Interviewer: The target is phage tail protein E, with this sequence: MSKKNDNAITLAKPVVRGDEKITQVTITDEIKQAGSLRGLKLVNVMNMDVDSVAILLTRVTSPRLKQTEINEMDTRDFVSLSEALVPFLTPAGSGASSEAETENQ

The starting minibinder is: SPAADANNARLDRYLRIIDKFIDFFERNKIDFDRFKAKLARYVARFKRSGGKATLAAFYRLMKAAIDEVLAEQ

This is the structural model for those sequences.
Amino acid sequence: MSKKNDNAITLAKPVVRGDEKITQVTITDEIKQAGSLRGLKLVNVMNMDVDSVAILLTRVTSPRLKQTEINEMDTRDFVSLSEALVPFLTPAGSGASSEAETENQ
Amino acid sequence: SPAADANNARLDRYLRIIDKFIDFFERNKIDFDRFKAKLARYVARFKRSGGKATLAAFYRLMKAAIDEVLAEQ
């Protein structure tokens, strides 16, 4: 039974907590709950707003990462974790049929 | 075509937004100017190939550019 580890992201730079090292992080099923976006706007997460993405990652990572750890993490790891969020936030089979809205600026 | 124009505009918007990552890059000693230049080239190639502008695709382009900068440093 290794399905929960299929989405494990190996950190380029382990997160250190005193004597412990976090070397792998998984996005948890909590991301599917509406409460995971409390105080956030999905549009900001989908537009790569660093503050919004960082807050979301504190809620949906296992081991659960602290805000300070995310603020100081390796850039490659931040990008990898951010990328791992996308499948959970994107409607299945989205063809981006909202072109009129993207041209409204 | 309008669809292609909207797709390319989305990629260009992502390129503008990426400036929010400067602090992460500087803390990690990754040259942001070099990264952004490489990313812009990858985006241009992606546009020419007709690639669909999804957030996942953009993150993949970012990762490729980061890897290239680190290999040069």
């Amino acid at each position: 039974m290794s399905k929960k580890n299929d989405n494990a992201i190996t950190l380029a730079k382990p997160v250190v907590r005193g004597d412990e090292k976090i070397t792998q992080v998984t996005i948890t099923d909590e991301i599917k709950q509406a409460g995971s976006l409390r105080g956030l706007k999905l549009v900001n997460v989908m537009n790569m707003d660093v503050d919004s993405v960082a807050i979301l990652l504190t809620r949906v990572t296992s081991p659960r990462l602290k805000q300070t750890e995310i603020n100081e993490m390796d850039t490659r790891d931040f990008v990898s974790l951010s990328e791992a969020l996308v499948p959970f936030l994107t409607p299945a089979g989205s063809g981006a049929s909202s072109e009129a809205e993207t041209e409204n600026q | 075509s309008p669809a292609a124009d909207a797709n390319n505009a989305r990629l260009d918007r992502y390129l503008r937004i990426i400036d929010k990552f400067i602090d992460f890059f500087e803390r990690n000693k990754i040259d942001f100017d070099r990264f952004k230049a490489k990313l812009a080239r990858y985006v241009a190639r992606f546009k020419r190939s007709g690639g669909k502008a999804t957030l996942a695709a953009f993150y993949r382009l970012m990762k490729a550019a980061i890897d290239e900068v680190l290999a040069e440093q």

Designer: Every structure and every change in binding discussed here is computed rather than measured.

Interviewer: Suppose the first step introduces R10H+F24W. Does the binder get poorer?

Designer: Yes, far poorer in the prediction, with no reliable placement on the target. On the binder's first helix, Arg10 has no lasting contact, while Phe24 lies against the target's Val50, Asn71, Thr75 and Phe78. Tryptophan may be too bulky there, but the edits aren't tested separately.

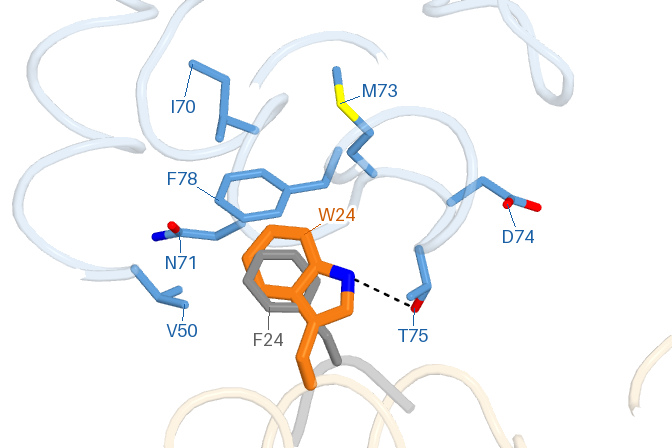
F24W near the target's Val50, Thr75 and Phe78, with the old side chain gray, the new one orange and target residues blue. Here and below, any dashes link polar atoms that lie close in one sampled model; some don't hold up in repeat predictions, and the text doesn't count them.

Interviewer: Where does P2A+F58T stand relative to the parent sequence?

Designer: Far behind in predicted binding, again without a dependable pose. Pro2 has no regular contact, but Phe58, on the binder's third helix, rests on the target's Met48. Shrinking that hydrophobic side chain is the likelier cause, though unproven.

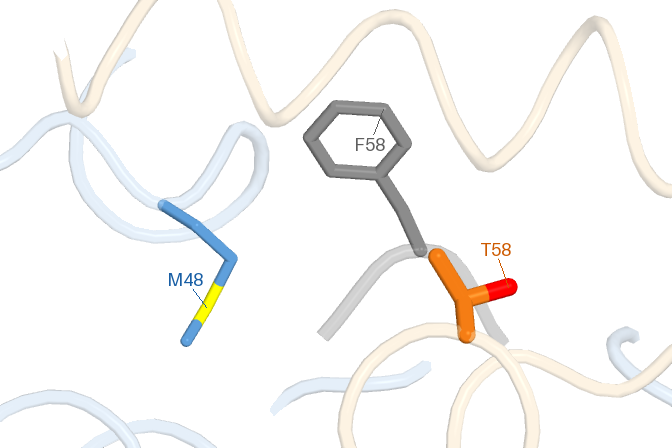
F58T beside the target's Met48.

Interviewer: Would ordering K63S give me a better binder?

Designer: No, a much worse one is predicted, and its placement is uncertain. The binder's Lys63, in the third helix, leans on the target's Val79 and forms a salt bridge with Glu83. Serine has neither the reach nor the charge, which probably explains the loss.

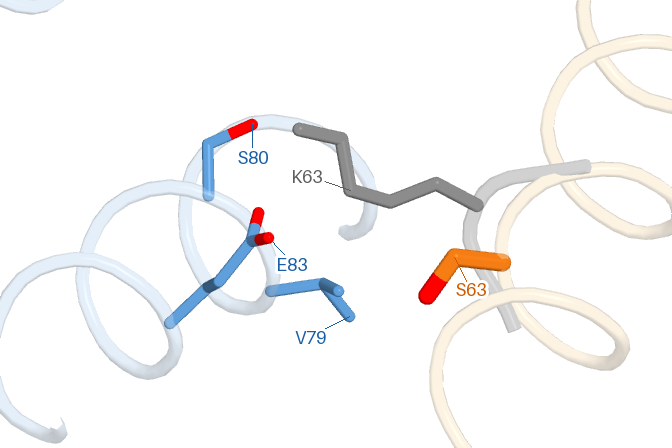
K63S laid onto the parent's pose, near the target's Val79, Ser80 and Glu83.

Interviewer: Does F25S count as affinity-maturing?

Designer: No, it sharply erodes predicted affinity. Phe25, in the first helix, covers the target's Thr75. Serine offers only a backbone hydrogen bond, and the binder's Asn28 also stops nestling against Thr75. That threonine seems to need nonpolar cover.

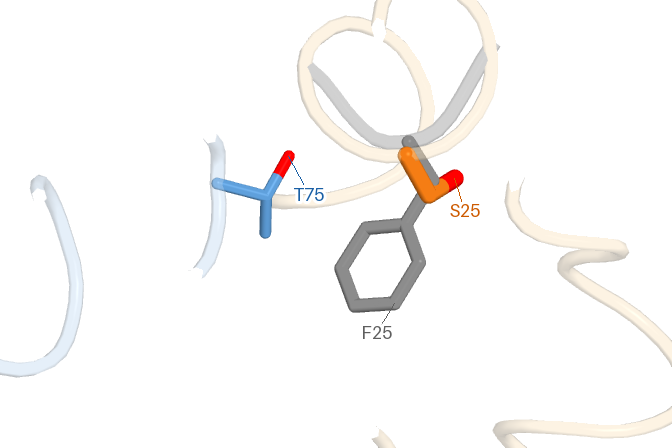
F25S beside the target's Thr75.

Interviewer: What does K20E+L55T do to binding?

Designer: It impairs predicted binding. The binder's Lys20 only grazes the target's Asp49 and Val50, and glutamate puts a like charge near Asp49. In the third helix, Thr55 keeps leucine's contacts with the target's Met48 and Val86 but trades packing against Met46 for a hydrogen bond to its backbone. Repulsion, reduced hydrophobic surface or both could be responsible.

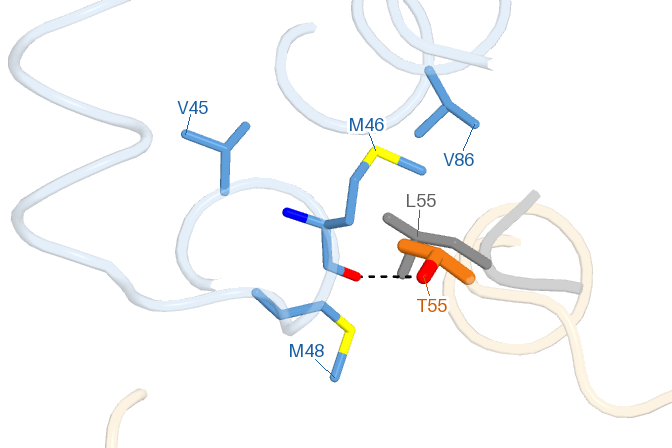
L55T among the target's Met46, Met48 and Val86.

Interviewer: Is the R13H variant a weaker or stronger partner?

Designer: Stronger, the prediction says. Arg13, in the first helix, has no settled contact, whereas histidine hydrogen-bonds to the target's Asn47. Its shorter, less flexible side chain may suit that amide better. The binder's Phe24 and Ile66 also gain contacts, with the target's Met73 and Val79 respectively. R13H joins the parent sequence.

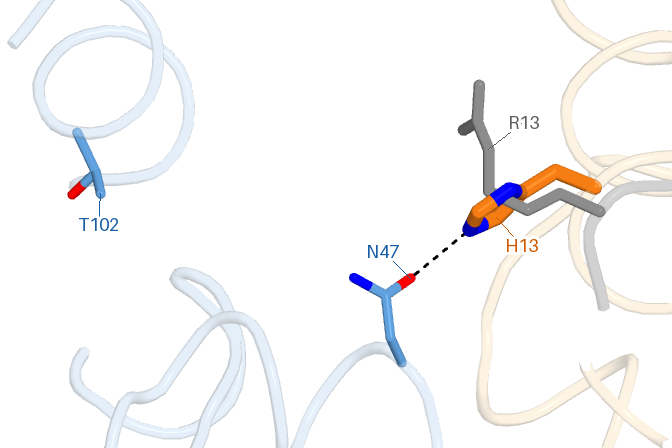
R13H with the target's Asn47 and Thr102.

Interviewer: Suppose the next step adds F24K. Is that a poorer binder?

Designer: No, a better one is predicted. Phenylalanine sits against the target's Met73, Thr75 and Phe78. Lysine lays its carbon chain along Val50 and Phe78 and hydrogen-bonds to the backbone of Ile70 and Asn71, apparently serving both the greasy and polar parts of this site. The binder's Arg60 also gains a salt bridge with the target's Glu83. F24K is carried forward.

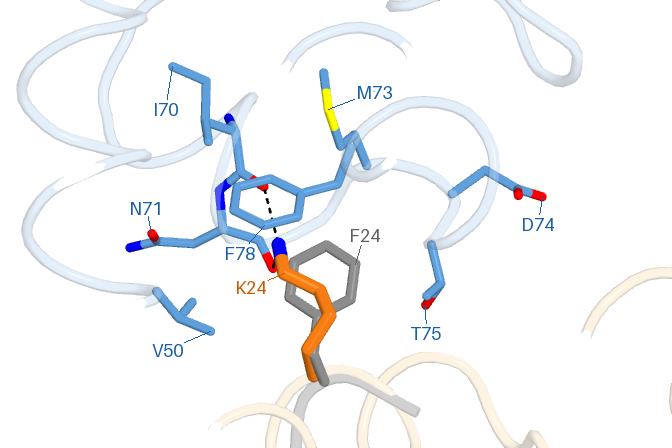
F24K among the target's Val50, Ile70, Asn71 and Phe78.

Interviewer: Where does F25S stand against this new parent sequence?

Designer: Far behind, as predicted before. Serine hardly reaches the target's Thr75, and although the binder's Ile22 now meets that residue, Lys24 loses its bonds to the target's Ile70 and Asn71. Phe25 may help hold its neighbor in position.

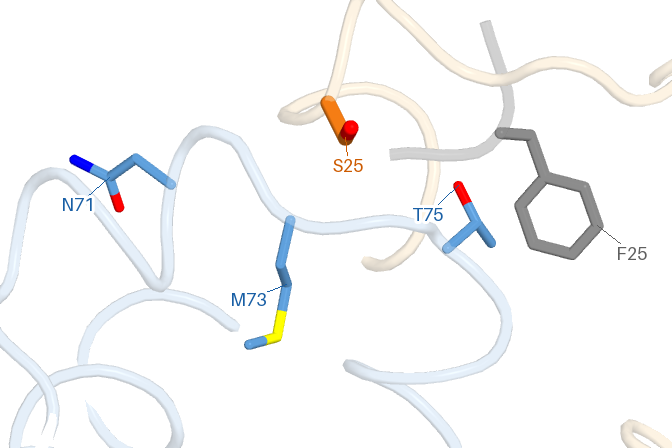
F25S with the old binder laid onto the new pose, near the target's Asn71, Met73 and Thr75.

Interviewer: Would ordering I18V get me something better?

Designer: No, an equivalent binder is expected. Either side chain at this first-helix position only brushes the target's Met48, so trimming a carbon presumably costs little. The parent sequence keeps Ile18.

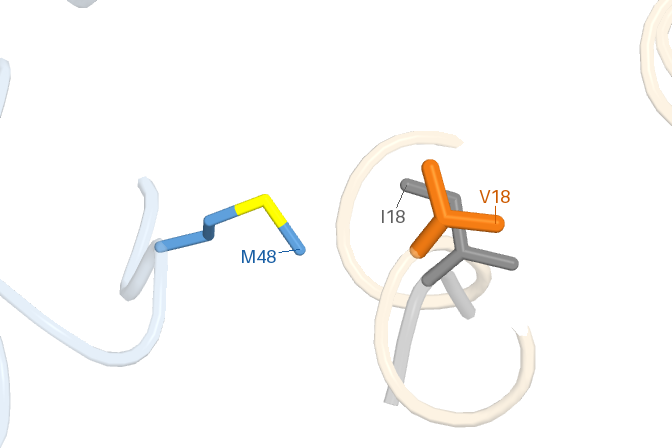
I18V near the target's Met48.

Interviewer: Would you call Y14L+K24Q affinity-maturing?

Designer: No, predicted affinity falls steeply. In the first helix, Tyr14 presses on the target's Met48, which leucine scarcely reaches. Gln24 keeps contact with the target's Phe78 but gives up Val50 and the bonds to Ile70 and Asn71. The salt bridge from the binder's Arg60 goes too. Neither edit can be blamed alone.

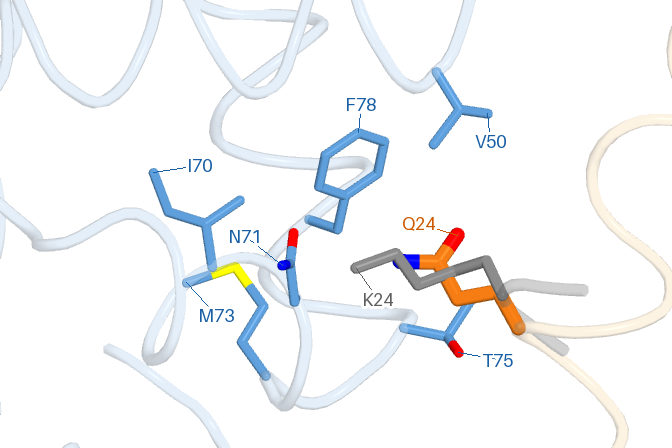
K24Q near the target's Val50, Ile70, Asn71 and Phe78.

Interviewer: Explain what M62L does to binding.

Designer: It badly impairs predicted binding. Both residues at this third-helix position touch the target's Val79, although the variant loses the salt bridge between the binder's Arg60 and the target's Glu83. Branched leucine may fit less well than flexible methionine, but the contacts don't fully explain so large a drop.

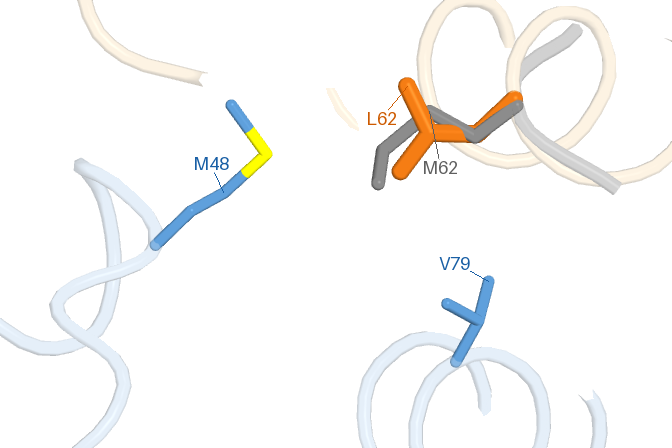
M62L with the target's Met48 and Val79.

Interviewer: Does L55F make a weaker or stronger partner?

Designer: Much weaker, in the prediction. Leucine fits among the target's Met46, Met48 and Val86, while phenylalanine exchanges Met48 for Asn47. The binder's Tyr14 also loses Met48, though Met62 picks it up. The larger ring seems to disturb the arrangement around that target methionine.

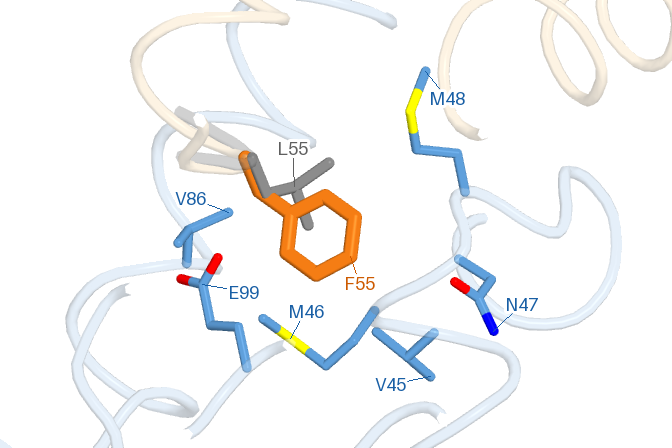
L55F among the target's Met46, Asn47, Met48 and Val86.

Interviewer: Suppose I66L is present. Is the binder poorer?

Designer: No, it's predicted to be about as good. In the third helix, leucine keeps isoleucine's contact with the target's Arg76 and adds Thr75. Losses elsewhere, including that between the binder's Phe21 and the target's Met48, may offset the gain. Ile66 stays.

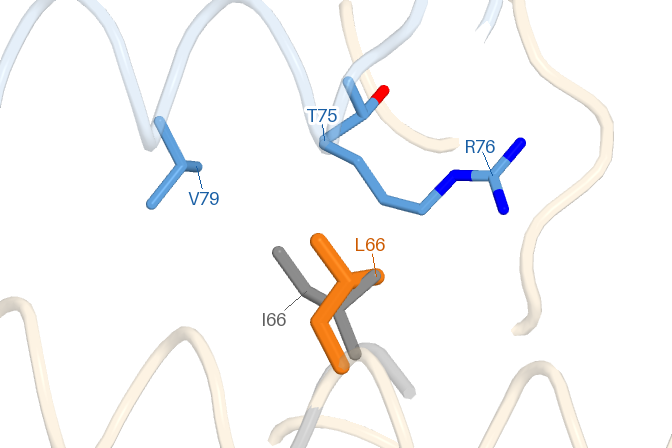
I66L near the target's Thr75, Arg76 and Val79.

Interviewer: How does L55F+L70I compare with the parent sequence?

Designer: It's far behind in predicted binding, and the binder shifts position. Ile70, late in its third helix, meets the target's Arg76 as leucine does. Phe55 reaches the target's Asn47 and Met48 but abandons Met46 and Val86. L55F alone already fares badly, so this says little about L70I.

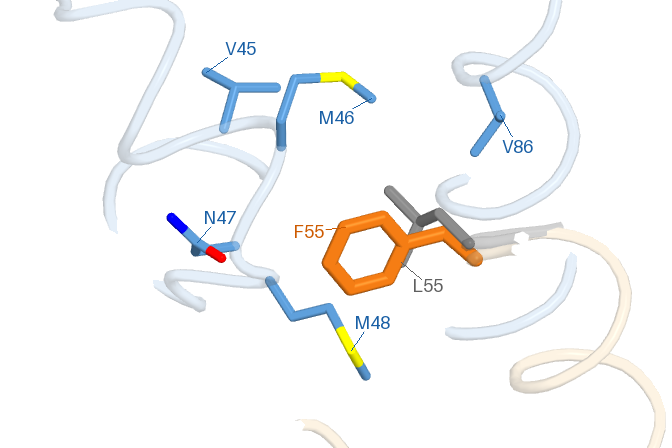
L55F near the target's Met46, Asn47, Met48 and Val86.

Interviewer: Would ordering I30A give me a better binder?

Designer: No, the prediction is much worse. Ile30, in the loop after the first helix, rests against the target's Thr75, and alanine loses that contact. The binder moves, and its Lys24 and Asn28 lose hydrogen bonds to the target's Asn71 and Met73 respectively. Isoleucine probably braces this end of the interface.

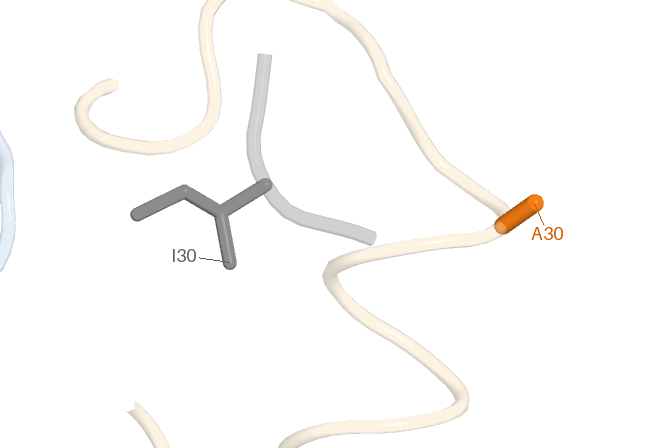
I30A with the old binder laid onto the new pose, and no target residue close enough to draw.

Interviewer: Is A56H an affinity-maturing edit?

Designer: No, predicted affinity stays flat. Ala56, in the third helix, only skims the target's Glu83 and Val86. Histidine touches Glu83 and hydrogen-bonds to it, but a bond at the rim may gain little over bonding to water. The edit isn't kept.

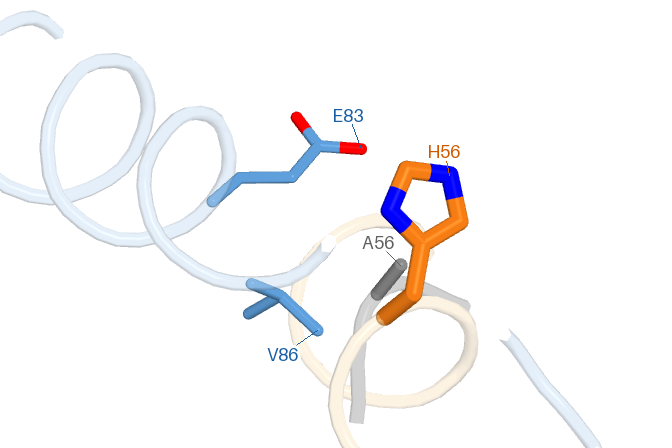
A56H beside the target's Glu83 and Val86.

Interviewer: What does I17N+K63R do to binding?

Designer: It enhances predicted binding. In the first helix, Asn17 largely gives up isoleucine's contacts with the target's Asn47 and Met48. Arg63 replaces lysine's contacts with the target's Val79 and Glu83 by a hydrogen bond to Ser80. The binder's Arg60 settles against Glu83 and its Ala56 against Val86, while Lys24 loses its bond to the target's Asn71. The arginines may divide the polar work better, but neither edit is isolated. Both enter the parent sequence.

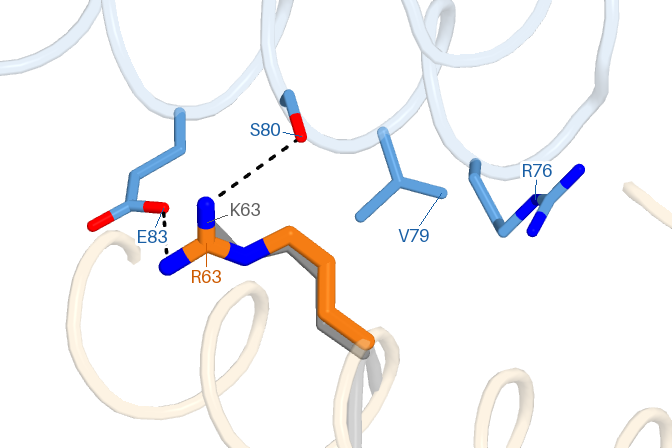
K63R near the target's Val79, Ser80 and Glu83.

Interviewer: Is A3E+K24M a weaker or stronger partner?

Designer: Neither, by the prediction. Binder position 3 has no consistent contact either way. Met24 loses lysine's hydrogen bonds but lies against the target's Val50, Thr75 and Phe78, suggesting that a long, flexible chain can serve here without a charge. The parent sequence stays unchanged.

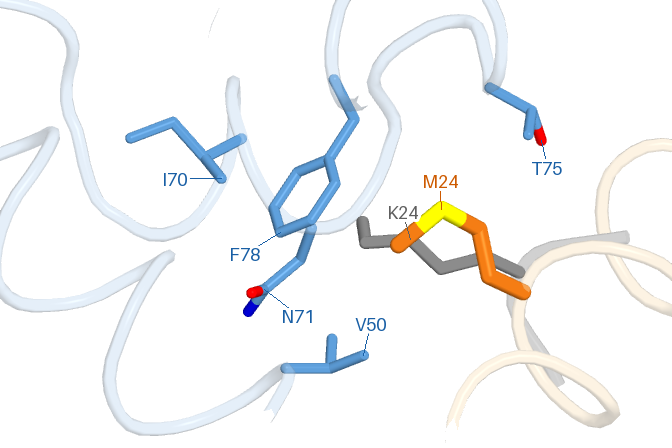
K24M among the target's Val50, Thr75 and Phe78.

Interviewer: Which design comes out best overall?

Designer: The one carrying R13H+I17N+F24K+K63R, predicted to bind far better than the start, with a confidently modelled interface: SPAADANNARLDHYLRNIDKFIDKFERNKIDFDRFKAKLARYVARFKRSGGKATLAAFYRLMRAAIDEVLAEQ

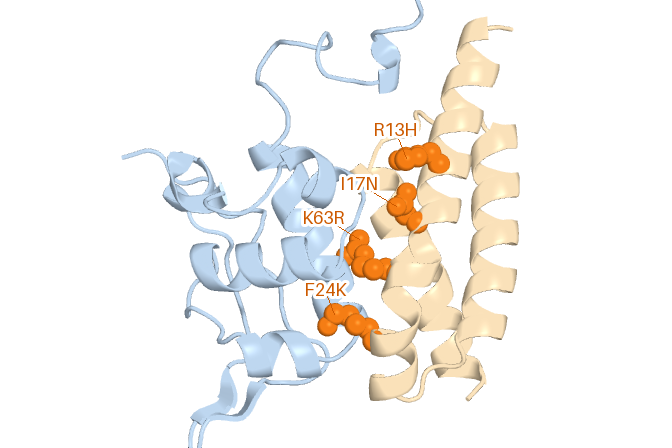
The final complex, with the target pale blue, the binder pale orange and side chains that differ from the start as orange spheres.

Interviewer: What does this target want from a binder?

Designer: The predictions favor hydrophobic cover in two regions. The target's Met48 is surrounded by the binder's Tyr14, Phe21, Leu55, Phe58 and Tyr59. Its stretch from Thr75 to Val79 meets the binder's Phe25, Ile30, Met62, Ile66 and Leu70. Between them, binder position 24 seems to suit a long, flexible side chain that lies against the target's Val50 and Phe78, such as lysine or, in the final background, methionine.

Around these, they favor well-placed polar groups: His13 for the target's Asn47, Asn28 for the backbone around its Met73 and Thr75, and long, basic residues at binder positions 60 and 63 for its Glu83 and Ser80.

They disfavor small side chains at binder positions 25, 30 and 63, phenylalanine at 55 and leucine at 62. Paired edits also cast doubt on tryptophan or glutamine at 24, leucine at 14, threonine at 55 or 58, and an acidic residue facing the target's Asp49.